# Remodelling an antibody Fv against a DUF458 domain-containing protein

## The target and its site

The target was a DUF458 domain-containing protein from the Patescibacteria group, possibly one domain of a longer sequence.

Target sequence: MKAAFKTSNGQILKSEEVIQEIKNYMNADPKREYKIFIGTDSEELGNNRADFVTAIVVHRVGNGGRYFWHRSEFDKLHTIRDRIWQEVLTSLDIAKDFISFAKDFNLPEHKFEIHVDVSENGKTGSMIQGLVGIIRANDFEARIKPNSFAASTVADRHNHNYRNLVTK

The binder was an antibody Fv, a paired VH and VL.

Starting design: VH: EVQLVESGGGVVQPGRSLRLSCAASGFTVSSFDMHWVRQAPGRGLEWVAVIRVVENKKHYVDSVKGRFTISRDNSKNTLYLQMNSLRAEDTAVYFCASESSGKVLEAAYWGQGTLVTVSS VL: DIQMTQSPSSLSASVGDRVTITCRASQSILYALNWYQQKPGKAPNLLIFAADRLNSGVPSRFSGSGSGTEFTLTISSLQPEDFAAYYCLQSFTAVWTFGQGTRLEIK

Folding the sequences together gives this model.
């Protein structure tokens, strides 16, 4: 995956630069507990197309975090189930790419999760067990609502205080 | 252009060893789950082994556990299958296969295969 | 492990016919089902991924449908080049499982 990511301030980073920034962030307070998580959310564009925002978040547990985001577009998404399926596949793709690049950086100890922002009560709620299943079958931990992070919040809050998106 | 090229096949006696190689170009072997799949003459496709991106976890079909080892060398961009204690039933064409970039869970890229014949 | 049962094991048909091949999974695999075509002496060629999405360069006479445990590959009007073996693959887990295969032969 050769995706370019953006910081909260819009700076463009290559995948290796994202990982270096995460490493620097963790090393600035190495006694803290860290989690890295990846989530994708989408918005319809019409004509069976949708815009996808994937966020990579490094969370300093109890003390904020930083995030990086990437935007992509897919077509031939005929149903909401197609779109949600593509969200999970996009997160898996970026997560595998992240892990591959991160091997050479020796990141400090952290937990790694994929977050799924799908309501149990929505039109897609019946898919939740299956989505969690495929994430776990790919050797990742999954998080669902209410303990998941919505990637759309990253895109919507680009010009606001993004540091507060990771608080808790 | 993505290419996968297998090599190292040949004719060997039972109990002997072979190492298969799968040279990749157009992508990096460490970025994707990589698989070996085999096909005995006149038979269907049988999955053999995987090496995963996450922690280089390895899984094998039961019939080869303890005899075969999957590995990769990122500096040579090459996947390997070390096959020890070969048996007649291991006779097959061996393919390497990988996921597609940006299309996880697809197995879109396959090599042309290398033939392993185990006979006395 | 997830078991895949593919049927029929062989099928005779004529150019222009519509044919259907099915796969059943022993548990739900959502949409994680691929279809492959294989000609003698060649590597498998991906036709359909994610149950119903056509791979680039594959003719539109091929289509896939299904989800969960039951899946279908349809060829709407057979061409001479379509006589080959066909396999389904579940990729829901990293321990892949192929169907037994279907040999499609000219009548």
């Amino acid at each position: 995956m050769k995706a370019a990511f953006k910081t909260s301030n819009g700076q463009i980073l290559k995948s290796e630069e994202v990982i270096q920034e995460i490493k620097n962030y963790m090393n600035a307070d190495p006694k803290r507990e860290y989690k890295i998580f990846i989530g994708t959310d989408s918005e319809e564009l019409g004509n069976n197309r949708a815009d996808f925002v994937t966020a990579i978040v490094v969370h300093r547990v109890g003390n904020g975090g930083r995030y990086f985001w990437h935007r992509s577009e897919f077509d031939k998404l005929h149903t909401i189930r197609d779109r949600i399926w593509q969200e999970v596949l996009t997160s898996l793709d970026i997560a595998k790419d992240f892990i591959s690049f991160a091997k050479d950086f020796n990141l400090p100890e952290h937990k790694f999760e994929i977050h799924v922002d799908v309501s149990e009560n929505g039109k897609t709620g019946s898919m939740i067990q299956g989505l969690v299943g495929i994430i776990r079958a790919n050797d990742f931990e999954a998080r669902i609502k209410p303990n998941s992070f919505a990637a759309s919040t990253v895109a919507d809050r680009h010009n606001h205080n993004y540091r507060n998106l990771v608080t808790k | 252009e993505v290419q996968l090229v297998e090599s190292g096949g040949g004719v060997v006696q039972p109990g002997r060893s072979l190492r298969l190689s799968c040279a990749a170009s157009g992508f990096t072997v460490s970025s994707f789950d990589m698989h070996w799949v085999r096909q005995a003459p006149g038979r269907g496709l049988e999955w053999v082994a995987v090496i995963r991106v996450v922690e280089n976890k390895k899984h094998y079909v039961d019939s080869v556990k303890g005899r075969f080892t999957i590995s990769r060398d990122n500096s040579k961009n090459t996947l390997y299958l070390q096959m020890n204690s070969l048996r007649a039933e291991d006779t097959a064409v061996y393919f390497c296969a990988s996921e597609s970039s940006g299309k996880v869970l697809e197995a879109a890229y396959w090599g042309q295969g290398t033939l392993v014949t185990v006979s006395s | 492990d997830i078991q895949m049962t593919q049927s029929p094991s062989s099928l005779s048909a004529s150019v222009g016919d519509r044919v259907t091949i099915t796969c059943r999974a022993s548990q739900s695999i959502l949409y994680a089902l691929n279809w492959y075509q294989q000609k003698p002496g060649k590597a498998p060629n991906l036709l359909i991924f994610a149950a119903d999405r056509l791979n680039s360069g594959v003719p539109s006479r091929f289509s896939g449908s299904g989800s969960g445990t039951e899946f279908t590959l349809t060829i709407s009007s057979l061409q001479p080049e379509d006589f080959a073996a066909y396999y389904c693959l579940q990729s829901f887990t990293a321990v892949w499982t192929f169907g037994q295969g279907t040999r499609l032969e000219i009548k």

Residues are numbered sequentially along each chain. The site was mostly helical. Target W85, L89, L92 and I134 formed an apolar patch, bordered by the acids D93 and D97 and the bases K96 and K103. A loop carrying D139 and F140 lay at one edge.

Both the structures and the binding verdicts below were computed, the verdicts from predicted structures; nothing was measured. Each round was compared with the incumbent, the best design so far.

## CDR-H3 and the charged rim

Round 1 combined VH E99F with VH S101D. E99 formed a salt bridge with target K96, while S101 only grazed target D93. With both substitutions introduced, the predicted verdict for binding was a large impairment, and the incumbent stood. No reliable pose was available to show new contacts. A plausible reason is charge: phenylalanine cannot pair with K96, and D101 put an acid near another acid.

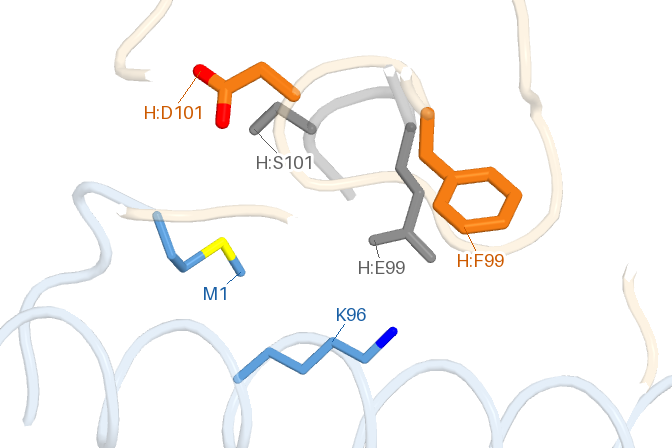
VH S101D and E99F with target M1 and K96, the variant laid onto the earlier design's pose; old side chains are gray, new ones orange and target residues blue. In every panel, a dashed line is a polar contact in that particular model; the description keeps to bonds found in a majority of the models.

Round 2 paired VH N56D with VH S101K. N56 had made only slight contact with target K103, and S101 was still the serine near D93. Mutant N56D/S101K; target binding was predicted to be enhanced, by a plain margin, and both substitutions were carried forward. D56 now formed a salt bridge with K103, and K101 lightly touched target M1, K2 and D93. The new charge pairing probably helped, though the two changes were not separated.

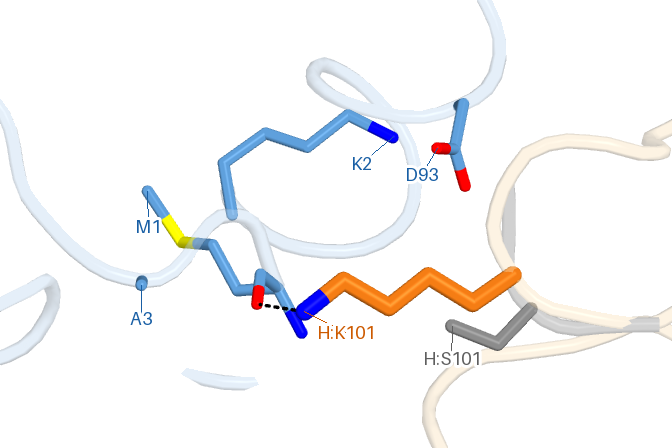
VH S101K with target M1, K2, A3 and D93.

Round 3 tried VH V54K and VH K101W. V54 packed against target D139 and F140; K101 had its light contacts with M1, K2 and D93. In the event of this pair, affinity for the target was predicted to decrease greatly, so the incumbent was kept. The model gave no trustworthy placement for either new side chain. Tryptophan removed a positive charge from beside D93, which may have contributed.

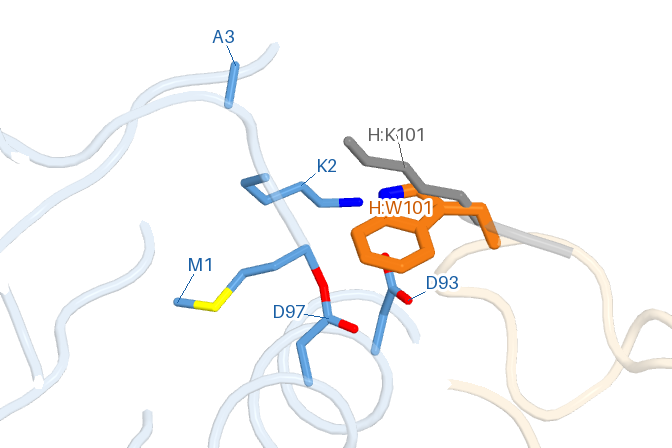
VH K101W with target M1, K2, A3, D93 and D97, the variant laid onto the earlier design's pose.

## CDR-H1, CDR-H2 and the apolar helix face

Round 4 joined VH S30N to VH G102R. Both old residues used their backbones, S30 hydrogen bonding to target S100 and G102 to target D93. Once the variant was adopted, the binder was predicted to bind the target much more loosely, and it was dropped. The new contacts could not be read with confidence. Arginine's charge suited D93, so its bulk in place of glycine is the likelier problem.

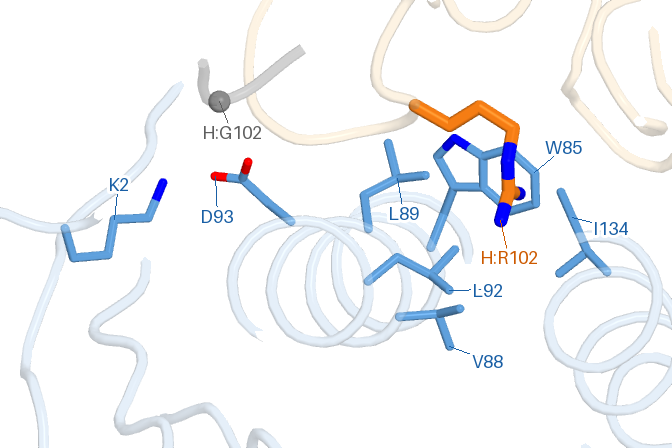
VH G102R with target K2, W85, V88, L89, L92, D93 and I134, the variant laid onto the earlier design's pose.

Round 5 combined VH V54N with VH L105F. V54 still packed on D139 and F140, and L105 sat against target W85, L89 and I134. Binding to the target under these substitutions was predicted to be severely impaired, leaving the incumbent in place. Again no dependable pose emerged. The larger phenylalanine may have fitted poorly where leucine had packed, but V54N could equally be responsible.

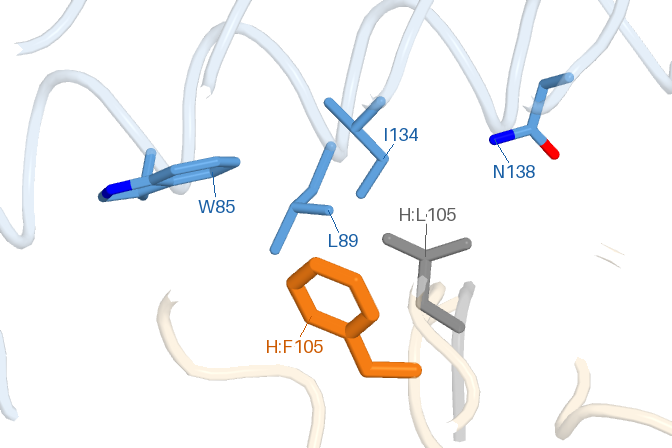
VH L105F with target W85, L89, I134 and N138.

Round 6 brought VH T28K and VH V104P. T28 had no steady target contact, and V104 packed on D93. Relative to the incumbent, the pair was predicted to make the interaction with the target much stronger, and both substitutions were carried forward. P104 packed on L89 and L92 as well as D93, while K28 still touched nothing steadily. VH H59 gained a hydrogen bond and packing with D139, although VH K57 lost its salt bridge there and S30 its bond to S100. The wider apolar contact at 104 is the likeliest reason, but T28K was not tested alone.

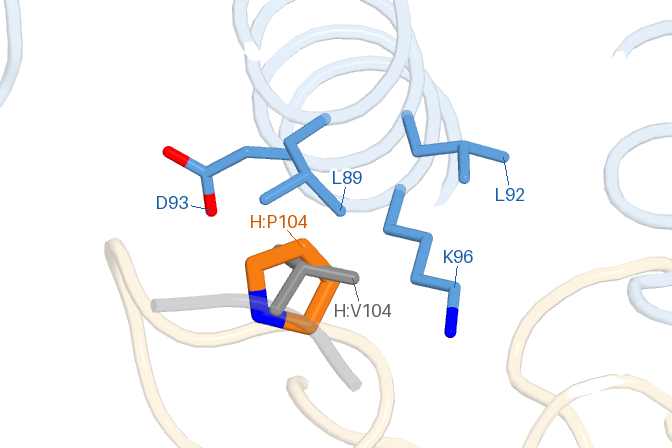
VH V104P with target L89, L92, D93 and K96.

## The light-chain edge and CDR-H2

Round 7 moved to the light chain with VL R53A and VL T93R. The R53 side chain hydrogen bonded to the backbone of target D75, and T93 brushed target A137. With these two introduced, the predicted verdict for binding was a large impairment, and the incumbent remained. The new contacts were too uncertain to interpret. Alanine cannot replace arginine's side-chain hydrogen bond, which may explain part of the loss.

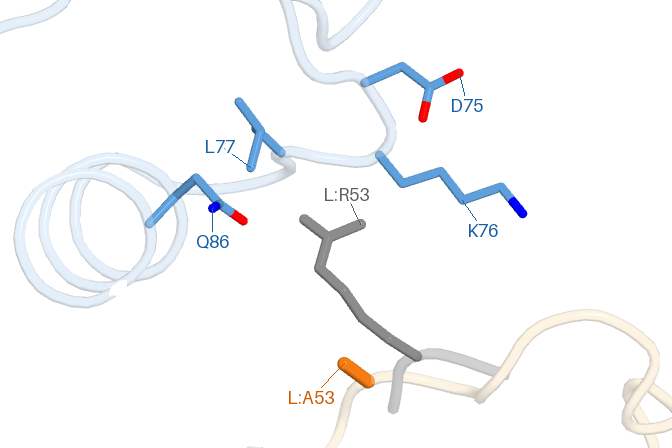
VL R53A with target D75, K76, L77 and Q86.

Round 8 paired VH V53L with VH P104V, the latter restoring the starting residue. V53 packed on K96 and target I99 and made a backbone hydrogen bond to K103; P104 covered L89, L92 and D93. Mutant V53L/P104V; target binding was predicted to be greatly diminished, and neither change was kept. L53 retained its contacts and added S100, but V104 no longer reached L89, and VH D33 lost its salt bridge with K96. That lost charge pair may account for much of the drop.

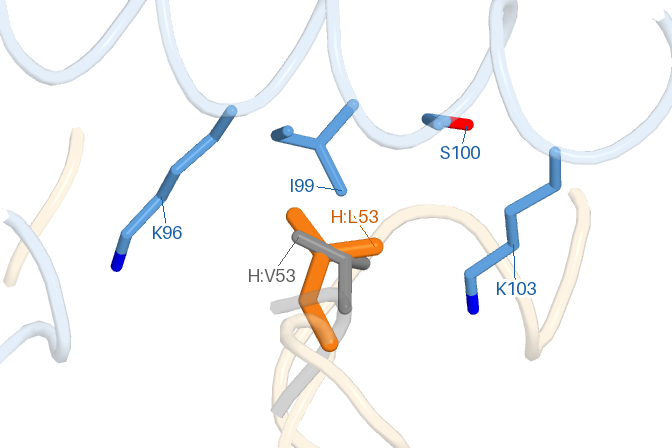
VH V53L with target K96, I99, S100 and K103.

Round 9 tested VH R52N with VH P104S. The R52 side chain hydrogen bonded to the backbone of A137 and to target N138, and formed a salt bridge with D139; P104 had its apolar packing. In the event of this pair, affinity was predicted to fall sharply, and the incumbent stood. N52 kept only a hydrogen bond to D139, and S104 exchanged its packing for one to D93. Both positions offered less than before, so the cause probably lies in either or both.

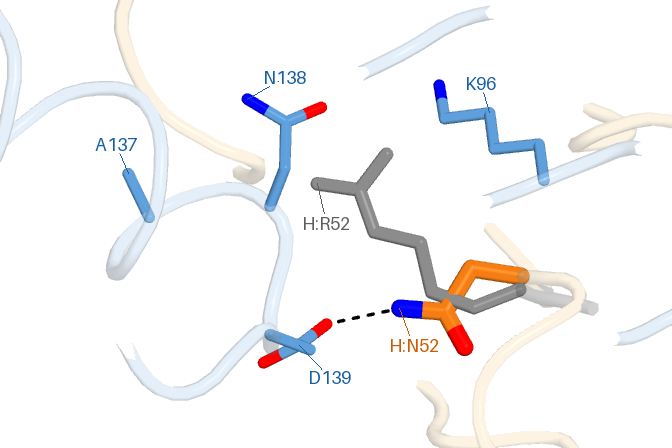
VH R52N with target K96, A137, N138 and D139.

Round 10 set VH D56E beside VH G102R. D56 held its salt bridge with K103, and G102 its backbone bond to D93. Once this variant was adopted, the binder was predicted to bind the target much more loosely, so it was set aside. No pose was clear enough to read. Glutamate keeps the negative charge, so charge alone does not explain the result; arginine's bulk at 102 is one candidate.

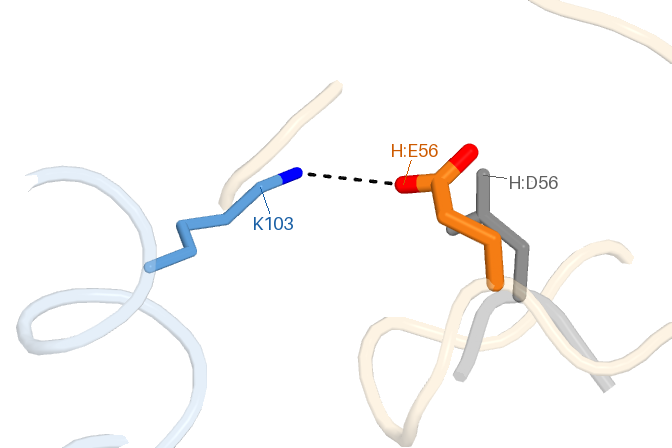
VH D56E with target K103.

## Both chains across the helices

Round 11 combined VH G102K with VL F92L. G102 again bonded to D93 through its backbone, and F92 packed on target G130 and I134. Binding under these substitutions was predicted to be severely impaired, and the incumbent was retained. The pose shifted: K102 only skimmed D93, and L92 of VL kept I134 while its backbone bonded to N138. Losing the glycine's bond and the phenylalanine's broader packing may both have mattered.

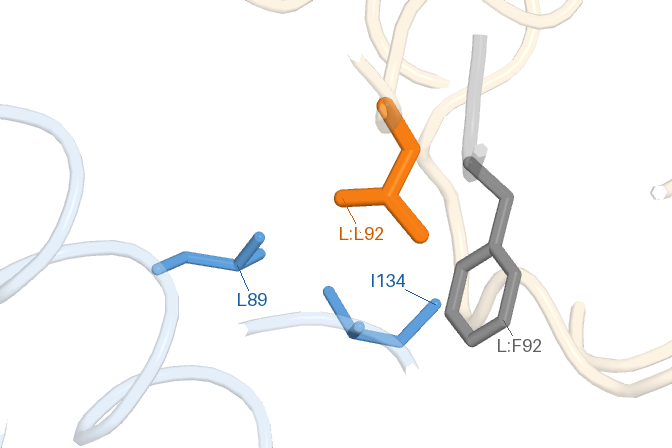
VL F92L with target L89 and I134, the old binder laid onto the new pose.

Round 12 joined VH D56N, a return to the starting residue, to VH A108H. D56 formed the salt bridge with K103; A108 had no steady contact. Relative to the incumbent, the pair was predicted to make the interaction with the target much weaker, and it was not adopted. N56 made only slight contact with K103, and H108 touched nothing steadily. The missing charge pair is the simplest explanation, though A108H came with it.

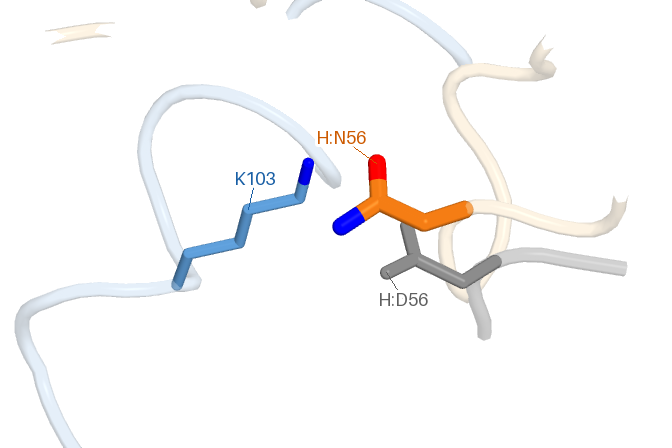
VH D56N with target K103.

Round 13 tried VH P104Y with VL I29W. P104 packed on L89, L92 and D93, while I29 had no steady contact. With both introduced, the predicted verdict was again a large impairment, and the incumbent held. The pose shifted, Y104 packing on target F74 and W29 on I134, while R52 lost its bonds to N138's side chain and A137's backbone. Two much larger side chains probably disturbed the fit.

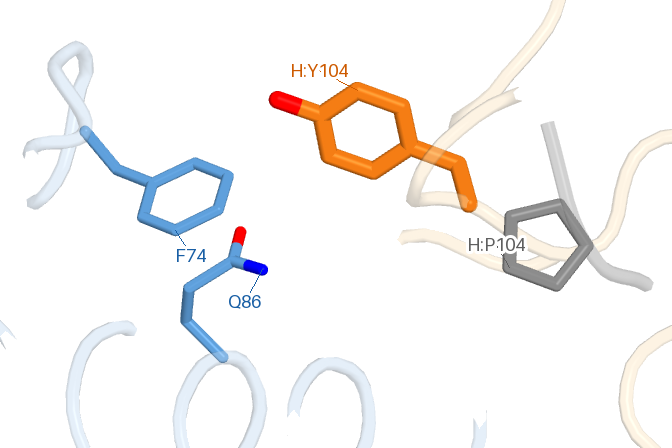
VH P104Y with target F74 and Q86, the old binder laid onto the new pose.

Round 14 paired VH R52T with VH L105Y. R52 held A137, N138 and D139 as before, and L105 packed on W85, L89, L92 and I134. Mutant R52T/L105Y; target binding was predicted to be greatly diminished, and the incumbent was unchanged. The new contacts could not be modelled confidently. Threonine has no charge to pair with D139, and tyrosine brought a polar group to an apolar patch; either could have contributed.

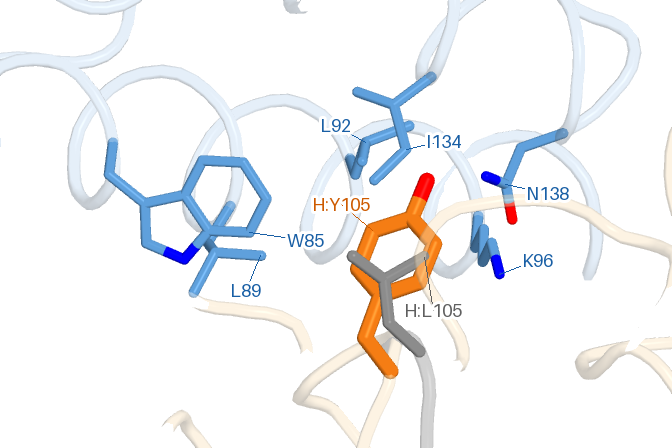
VH L105Y with target W85, L89, L92, K96, I134 and N138, the variant laid onto the earlier design's pose.

The best design overall was therefore the one from round 6, carrying VH T28K, N56D, S101K and V104P. It was predicted to bind far better than the start. In its modelled interface, K101 formed salt bridges with D93 and D97.

Final design: VH: EVQLVESGGGVVQPGRSLRLSCAASGFKVSSFDMHWVRQAPGRGLEWVAVIRVVEDKKHYVDSVKGRFTISRDNSKNTLYLQMNSLRAEDTAVYFCASESKGKPLEAAYWGQGTLVTVSS VL: DIQMTQSPSSLSASVGDRVTITCRASQSILYALNWYQQKPGKAPNLLIFAADRLNSGVPSRFSGSGSGTEFTLTISSLQPEDFAAYYCLQSFTAVWTFGQGTRLEIK

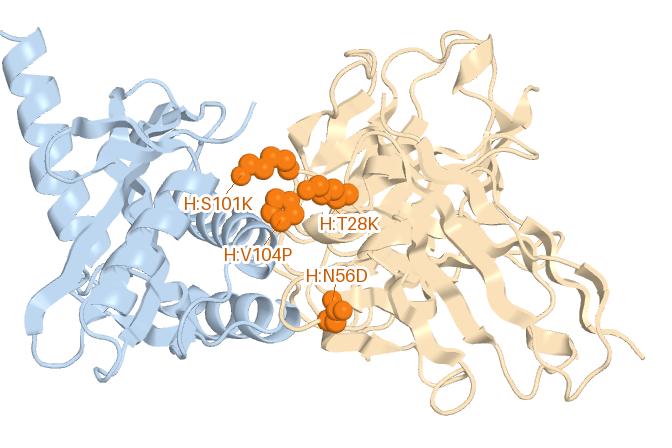
The whole final complex, target pale blue and binder pale orange, with side chains that differ from the start shown as orange spheres.

## What this site wants from a binder

The predictions favored charge matched to charge around the rim. In VH, that meant acids at 33 and 99 facing K96, aspartate at 56 facing K103, lysine at 101 near D93 and D97, and arginine at 52 reaching D139. Matching charge was not sufficient, since the round with glutamate at 56 also fared badly, alongside G102R.

Over the apolar patch, they favored compact, apolar side chains: proline at VH 104, where valine, serine and tyrosine all appeared in weaker variants, and leucine at 105, where phenylalanine and tyrosine did. Valine at VH 54 is best kept, as rounds with lysine or asparagine there failed. Glycine at VH 102 deserves the same caution, because every round that placed arginine or lysine there lost heavily.

In VL, the safer course was to keep R53 for its hydrogen bond and F92 for its packing. Every round changed two residues, so these are preferences drawn from pairs, not proven effects of single substitutions, and the contribution of T28K remains unknown.